# Reshaping a minibinder's interface, swap by swap

The starting design was a 66-residue minibinder modelled against guanidine hydrolase-activating protein A from Synechocystis sp.

Target sequence: MHETDMTKALIMTIQDWFDQQVEKPQITKIHLLVGQFTCVEPVSLQFAFEVQTKQTFLNGAELVIKDVPLVAYCHTCQTEYSPEIGLQYSCPTCRSPMDDIRSGRELKIDRIEHHQCTPA

Starting binder: QSRINIELFFVMVLDLNGKPRPGILAYDEDKGELVKLMLADSGSSEEETEKIFERLKKDKSYKRLI

Here is the predicted structure of the unmutated complex.
């Protein structure tokens, strides 16, 4: 899945939320939680968002990304660990394979900042 | 500002012909319901996507995807 497709889905989801608002807000920021295991490059996603939102209801809105760490749980050691992405995913203590991911897969809209669309 | 709690999931769903299709499901965690399905390829009709979406909701098969 490419950043372009992710951006499109994000915009469509925000559009649905926007259409449900009685008074259409001027959106200024979209707060997004992005897990490390999604392999999403935040700068690339922010760029795609800026390009795809030009001349739309989201024009000028900032995509604010919070990075969520990859955390796995080792059932053998009964402890959480954070694998080094791209290098080693197994438990650092017992070398059991990573089979219980507790965080790091998120792609979640957390909050929308906006104000009323009224003339100054 | 508005607080919302909508998560997007990368999924492989079966289309109406049983062919696996990549897509994105949006799920409202506060309401506990699906919001939208977007198929990633350009070959999908809006009608086909809606039928797949409604089937996922009805038989609750989306729970294996989220």
């Amino acid at each position: 899945m490419h950043e372009t497709d992710m951006t499109k889905a994000l915009i469509m989801t925000i559009q649905d939320w926007f259409d449900q608002q009685v008074e259409k807000p001027q959106i200024t920021k979209i707060h997004l939680l992005v897990g490390q295991f999604t392999c999403v490059e935040p700068v690339s996603l922010q760029f795609a968002f800026e390009v795809q939102t030009k001349q739309t209801f989201l024009n000028g809105a900032e995509l604010v990304i919070k990075d969520v760490p990859l955390v796995a749980y080792c059932h053998t050691c009964q402890t959480e660990y954070s694998p080094e992405i791209g290098l080693q995913y197994s438990c650092p203590t017992c070398r059991s394979p990573m089979d219980d991911i507790r965080s790091g897969r998120e792609l979640k809209i957390d909050r929308i900042e906006h104000h009323q669309c009224t003339p100054a | 500002q508005s607080r919302i709690n909508i998560e997007l999931f990368f999924v492989m769903v079966l289309d109406l012909n049983g062919k696996p299709r990549p897509g994105i499901l949006a799920y409202d965690e506060d309401k506990g319901e699906l919001v939208k399905l977007m198929l990633a390829d350009s070959g999908s009709s809006e009608e086909e996507t809606e039928k797949i979406f409604e089937r996922l909701k009805k038989d609750k098969s989306y729970k294996r995807l989220i």

Every structure and outcome here was computed, and none was measured.

The binder's opening loop and first strand lay along a target strand, with binder Ser2, Ile6 and Leu8 making backbone hydrogen bonds to target Ile112, Ile109 and Leu107, respectively. Binder Ile4 nestled against target Trp17, Ile109 and Ile112. From the binder's third strand, Lys36 and Met38 reached a target helix around Met12. Salt bridges joined binder Glu29 to target Lys108 and binder Lys36 to target Asp16.

All swaps were made in the binder, and each candidate was compared with the running best, initially the starting design.

## 1. Ile4Leu + Lys19Asn

Predicted binding after Ile4Leu + Lys19Asn moved neither up nor down relative to the running best. Leucine kept isoleucine's hydrophobic contacts with target Trp17, Ile109 and Ile112, and new backbone hydrogen bonds formed at binder positions 4 and 5, without evident benefit. Binder position 19, in the second strand, had no lasting target contact either way. Neither swap was kept.

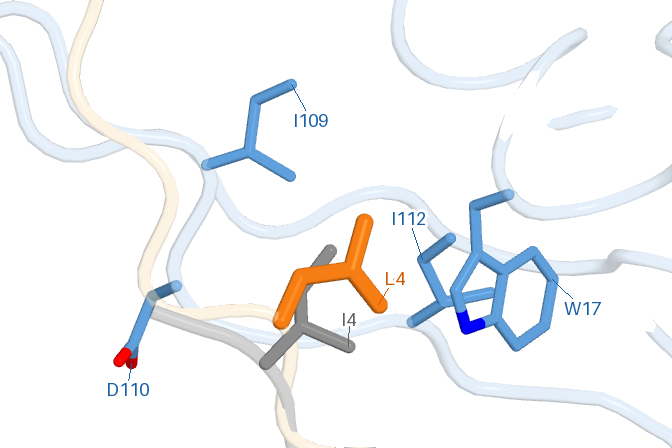
Ile4Leu near target Trp17, Ile109, Asp110 and Ile112, with the old side chain gray, the new one orange and target residues blue. Dashes in these pictures mark polar contacts in a single prediction; the text follows the consensus of the predictions, so the two can differ.

## 2. Gln1Tyr + Ile6Lys

The computed interface for Gln1Tyr + Ile6Lys was likely worse than that of the running best. Binder Gln1 had hydrogen-bonded to target Arg111, and binder Ile6 had rested against target Thr13. The candidate could not be placed reliably, so its contacts were unknown. A charge on the pairing strand may have been costly, but either swap could have been responsible, and both were dropped.

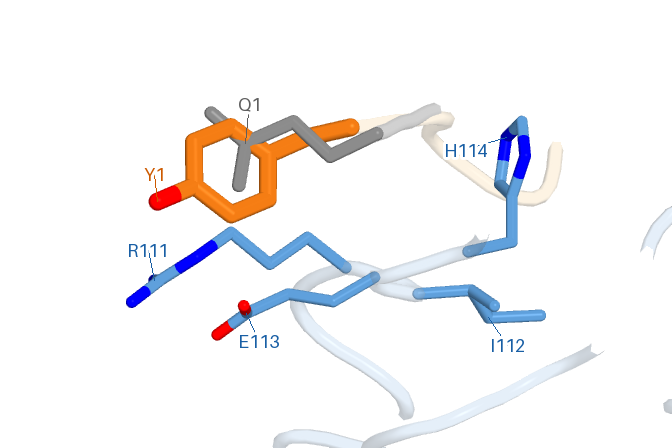
Gln1Tyr beside target Arg111, Ile112, Glu113 and His114.

## 3. Ile4Ala + Ala26Arg

The binder with Ile4Ala + Ala26Arg was predicted to underperform the running best by a wide margin. No trustworthy bound arrangement emerged. Alanine removed most of the side chain that had met target Trp17, while arginine added bulk and charge to the second strand, where binder Ala26 had grazed target Thr13. Lost packing and crowding were both plausible causes. The pair was discarded.

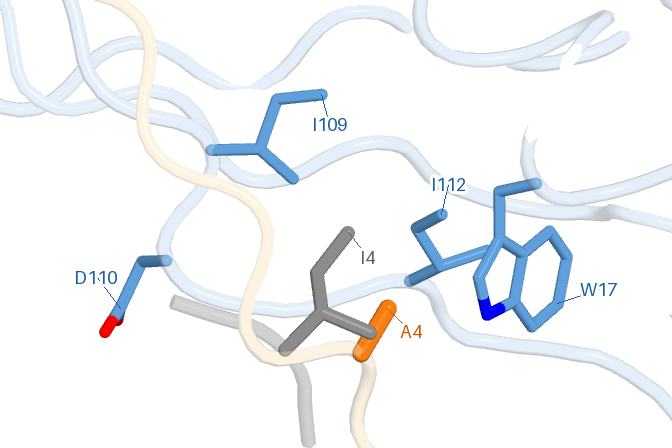
Ile4Ala with target Trp17, Ile109, Asp110 and Ile112.

## 4. Asn5Trp

Set against the running best, the Asn5Trp variant was expected to bind more weakly. Asparagine in this binder loop had hydrogen-bonded to target Lys108, whereas tryptophan only leaned against it. Tryptophan lacks a side-chain oxygen to accept such a bond, and its larger surface apparently did not compensate. Asparagine stayed.

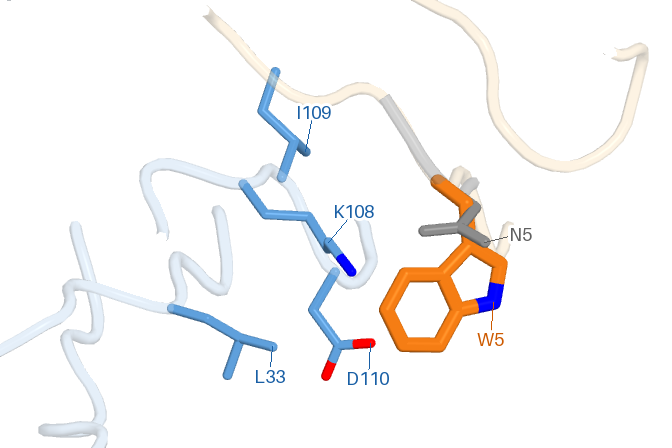
Asn5Trp near target Leu33, Lys108, Ile109 and Asp110.

## 5. Phe10Asn + Ser61Thr

The Phe10Asn + Ser61Thr variant was modelled to bind about as tightly as the running best. Binder Phe10, in the first strand, had covered target Met1, Met6 and Leu107, while asparagine merely brushed Met6. Binder loop position 61 made no regular contact in either form. The aromatic packing therefore seemed dispensable, although neither swap was carried forward.

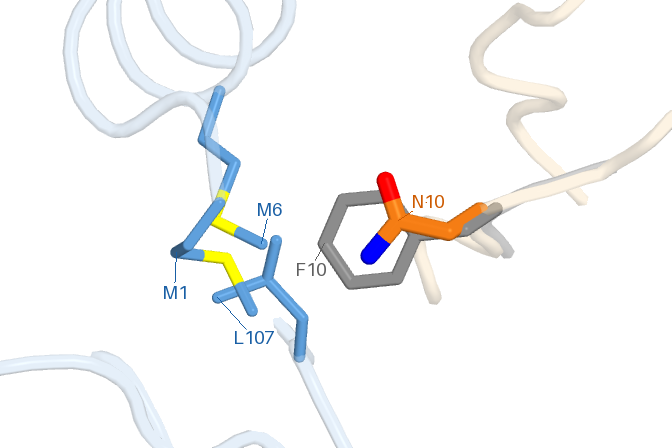
Phe10Asn facing target Met1, Met6 and Leu107.

## 6. Ile4Leu + Glu29Tyr

In the model, binding after Ile4Leu + Glu29Tyr moved upward, and this candidate became the running best. Leucine again preserved the hydrophobic packing and added a backbone hydrogen bond to target Asp110. Tyrosine traded its loop's salt bridge with target Lys108 for a glancing touch, and binder Lys31 gained a hydrogen bond to target Gln20.

Because Ile4Leu had brought no gain in candidate 1, Glu29Tyr or the combination was the likelier cause. Either way, a visible salt bridge had not been essential.

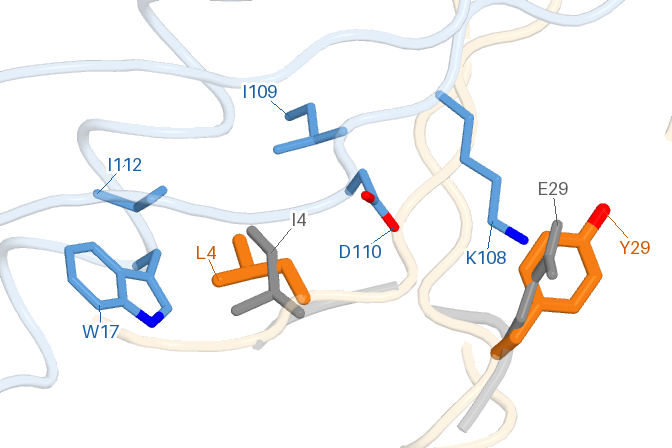
Ile4Leu + Glu29Tyr with target Trp17, Lys108, Ile109, Asp110 and Ile112.

## 7. Leu4His + Ile6Val

For Leu4His + Ile6Val, the predicted interface was likely far worse than that of the running best. The model found no dependable placement. Histidine brought a polar ring to where leucine had met hydrophobic target residues, and valine shortened the side chain facing target Thr13. Either could have loosened the strand pairing, and neither was retained.

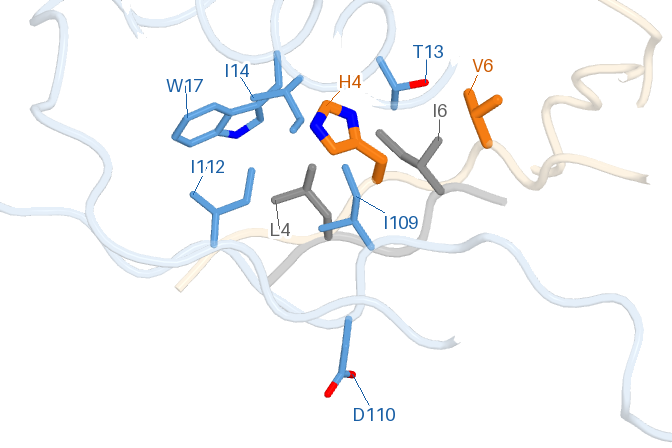
Leu4His + Ile6Val among target Thr13, Ile14, Trp17, Ile109 and Ile112.

## 8. Ser2Asp + Lys31Arg

The binder with Ser2Asp + Lys31Arg matched the running best in predicted binding. Aspartate kept the opening loop's backbone bond to target Ile112 but lost serine's hydrogen bond to target His114. Arginine preserved its own loop's bond to target Gln20. Elsewhere, the salt bridge from binder Lys36 to target Asp16 disappeared. These losses carried no apparent net cost, and the running best stood.

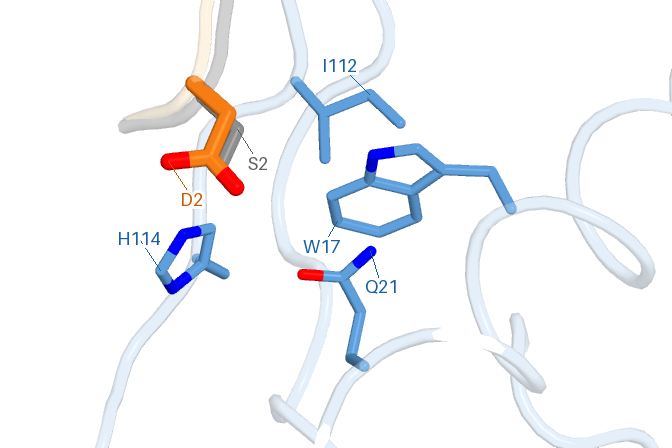
Ser2Asp near target Trp17, Gln21, Ile112 and His114.

## 9. Leu4Met + Tyr29Trp

The Leu4Met + Tyr29Trp variant and the running best were computed to bind about equally. Methionine, flexible and hydrophobic, reproduced leucine's contacts. Tryptophan lost tyrosine's faint touch on target Lys108, suggesting that direct contact from binder position 29 mattered little. Leucine and tyrosine remained.

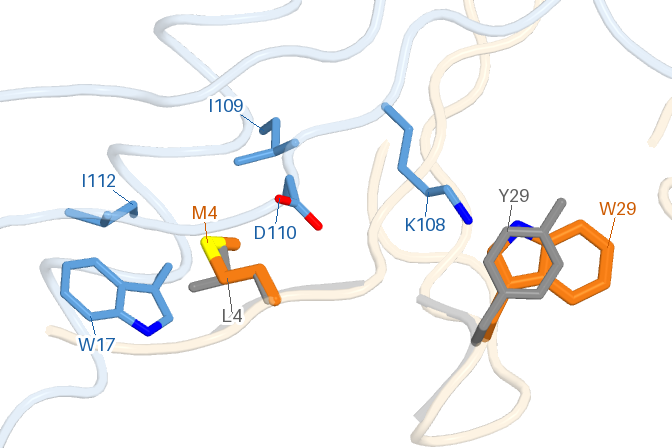
Leu4Met + Tyr29Trp with target Trp17, Lys108, Ile109, Asp110 and Ile112.

## 10. Leu4Phe

The Leu4Phe variant was predicted to hold the target less tightly than the running best. Phenylalanine touched the same target residues and kept the backbone bond, but binder Lys31 lost its hydrogen bond to target Gln20. The rigid, bulky ring may have shifted how the binder sat, which would make shape important here alongside hydrophobicity. The swap was dropped.

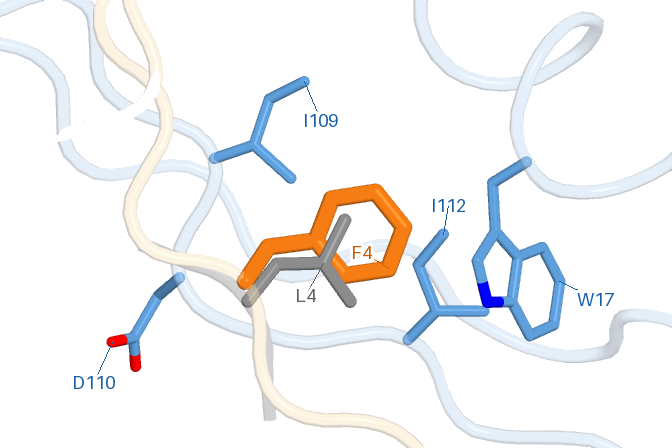
Leu4Phe beside target Trp17, Ile109, Asp110 and Ile112.

## 11. Lys36Arg

Modelled binding rose after Lys36Arg, making this candidate the running best. From the third strand, both side chains lay against target Met12 and formed a salt bridge with target Asp16, so the contacts alone did not explain the gain. Arginine's flat guanidinium group can donate paired hydrogen bonds to a carboxylate, and may have made the same interaction with better geometry.

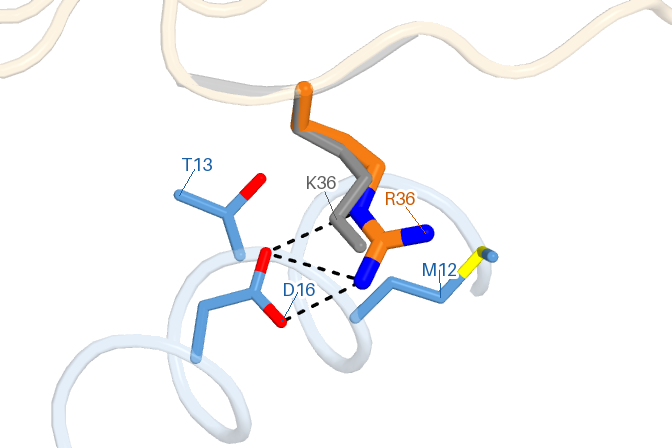
Lys36Arg alongside target Met12, Thr13 and Asp16.

## 12. Asn17Lys + Ile66Val

With Asn17Lys + Ile66Val, the computed interface was likely on a par with that of the running best. Neither binder loop position engaged the target consistently before or after, which probably explained the indifference. Both swaps were left behind.

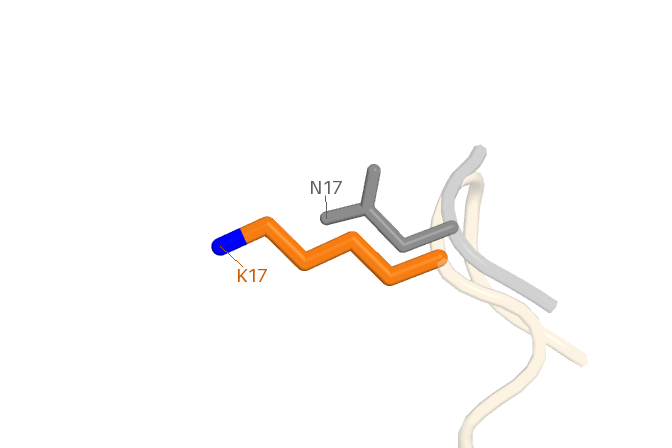
Asn17Lys, with no target residue near enough to draw.

## 13. Phe9Met

The binder with Phe9Met was predicted to match the running best. Position 9 belonged to the binder's pairing strand, but neighbouring side chains on a strand point opposite ways, and neither residue here made lasting target contact. Binder Glu7 stopped touching target Lys108 without evident penalty. The running best was unchanged.

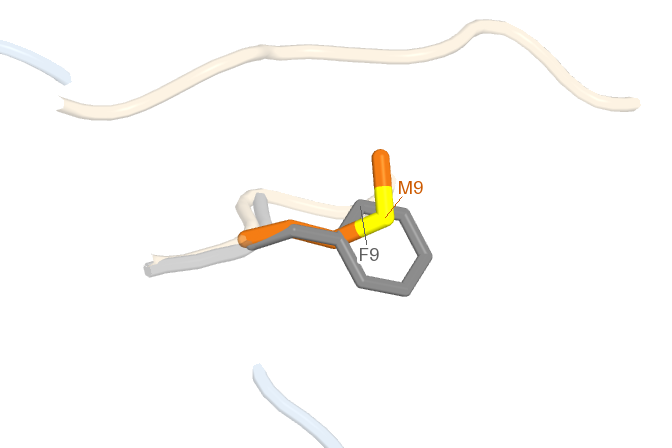
Phe9Met, with no target residue within drawing range.

## 14. Leu4Ile + Gly23Ala

Compared with the running best, the Leu4Ile + Gly23Ala variant bound more weakly in the model. Isoleucine retained leucine's contacts, while alanine in the second strand lost glycine's slight contact with target Met1. So small a difference did not readily explain the decline, and the swaps' effects could not be separated. Neither was adopted.

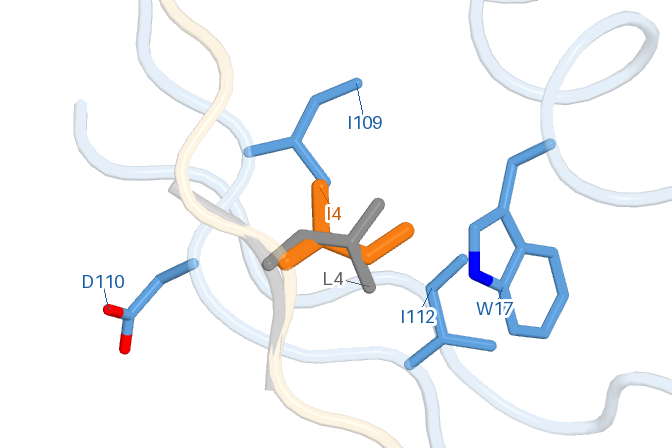
Leu4Ile near target Trp17, Ile109, Asp110 and Ile112.

## 15. Leu4Gly + Leu8Val

The Leu4Gly + Leu8Val variant was expected to bind far less tightly than the running best. Its position on the target was uncertain. Glycine removed the side chain beside target Trp17, and valine shortened the one that had reached target Ala9, Leu10 and Leu107. Thinning the hydrophobic packing at both sites probably undermined the interface, though each swap's share was unknown. Both were rejected.

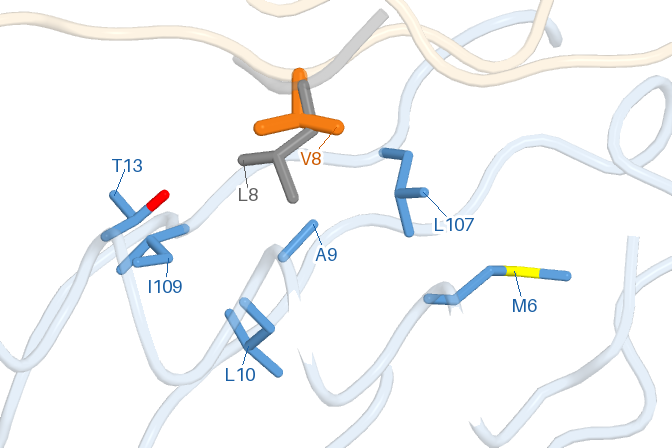
Leu8Val among target Met6, Ala9, Leu10, Thr13, Leu107 and Ile109.

## 16. Phe9Met + Ala40Ile

Predicted binding after Phe9Met + Ala40Ile moved upward from the running best, and both swaps were kept. Binder Met9 again had no consistent target partner. In the loop after the third strand, alanine had touched target Met1, whereas isoleucine lay against target Asp5. Binder Arg64 gained a hydrogen bond to the backbone of target Arg105, binder Ile66 reached target Met1, and binder Glu7 again left target Lys108.

Since Phe9Met alone had been neutral, the gain pointed to Ala40Ile, at least in this pairing. Its larger side chain may have settled the binder against the target helix.

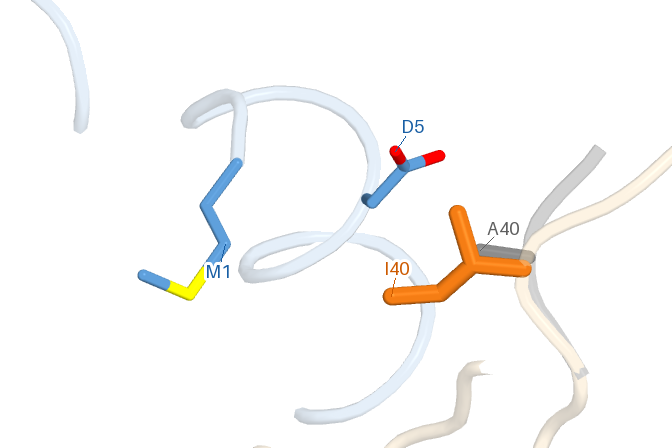
Ala40Ile beside target Met1 and Asp5.

## The resulting design

Candidate 16 was the best overall. It carried Ile4Leu + Phe9Met + Glu29Tyr + Lys36Arg + Ala40Ile, had a confidently modelled interface, and was predicted to bind far better than the start.

Final binder: QSRLNIELMFVMVLDLNGKPRPGILAYDYDKGELVRLMLIDSGSSEEETEKIFERLKKDKSYKRLI

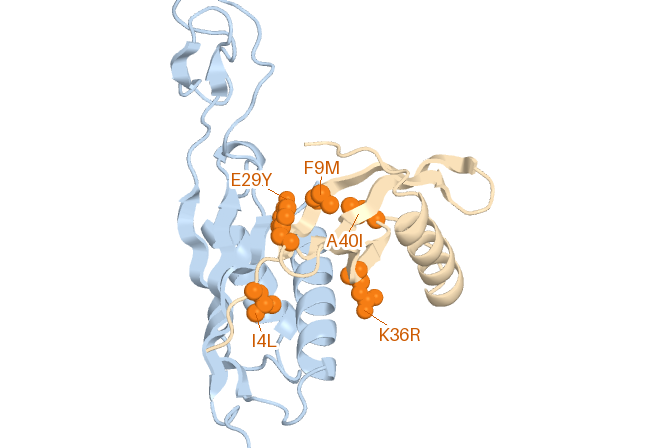
The final complex, with the target pale blue, the binder pale orange and side chains that differ from the start as orange spheres.

## What this target wants from a binder

The predictions favored backbone pairing from binder positions 2, 4, 6 and 8 along target Leu107 to Ile112, supported by hydrophobic side chains. Position 4 suited a medium-sized, nonaromatic residue such as leucine, with methionine tolerated. Isoleucine at 6 and leucine at 8 were the safest choices, although replacements there were tested only alongside other swaps. Position 5 favored asparagine, which could hydrogen-bond to target Lys108.

Along the target helix, the predictions favored binder Arg36 opposite target Asp16 and binder Ile40 against target Asp5, with the untested binder Met38 packing between them. Binder position 29 did not need its salt bridge, and positions 9 and 10 tolerated the changes tried.

The predictions argued against bulky aromatics at binder positions 4 and 5. The largest computed losses came when a tiny or polar residue at position 4 accompanied a second swap at the interface.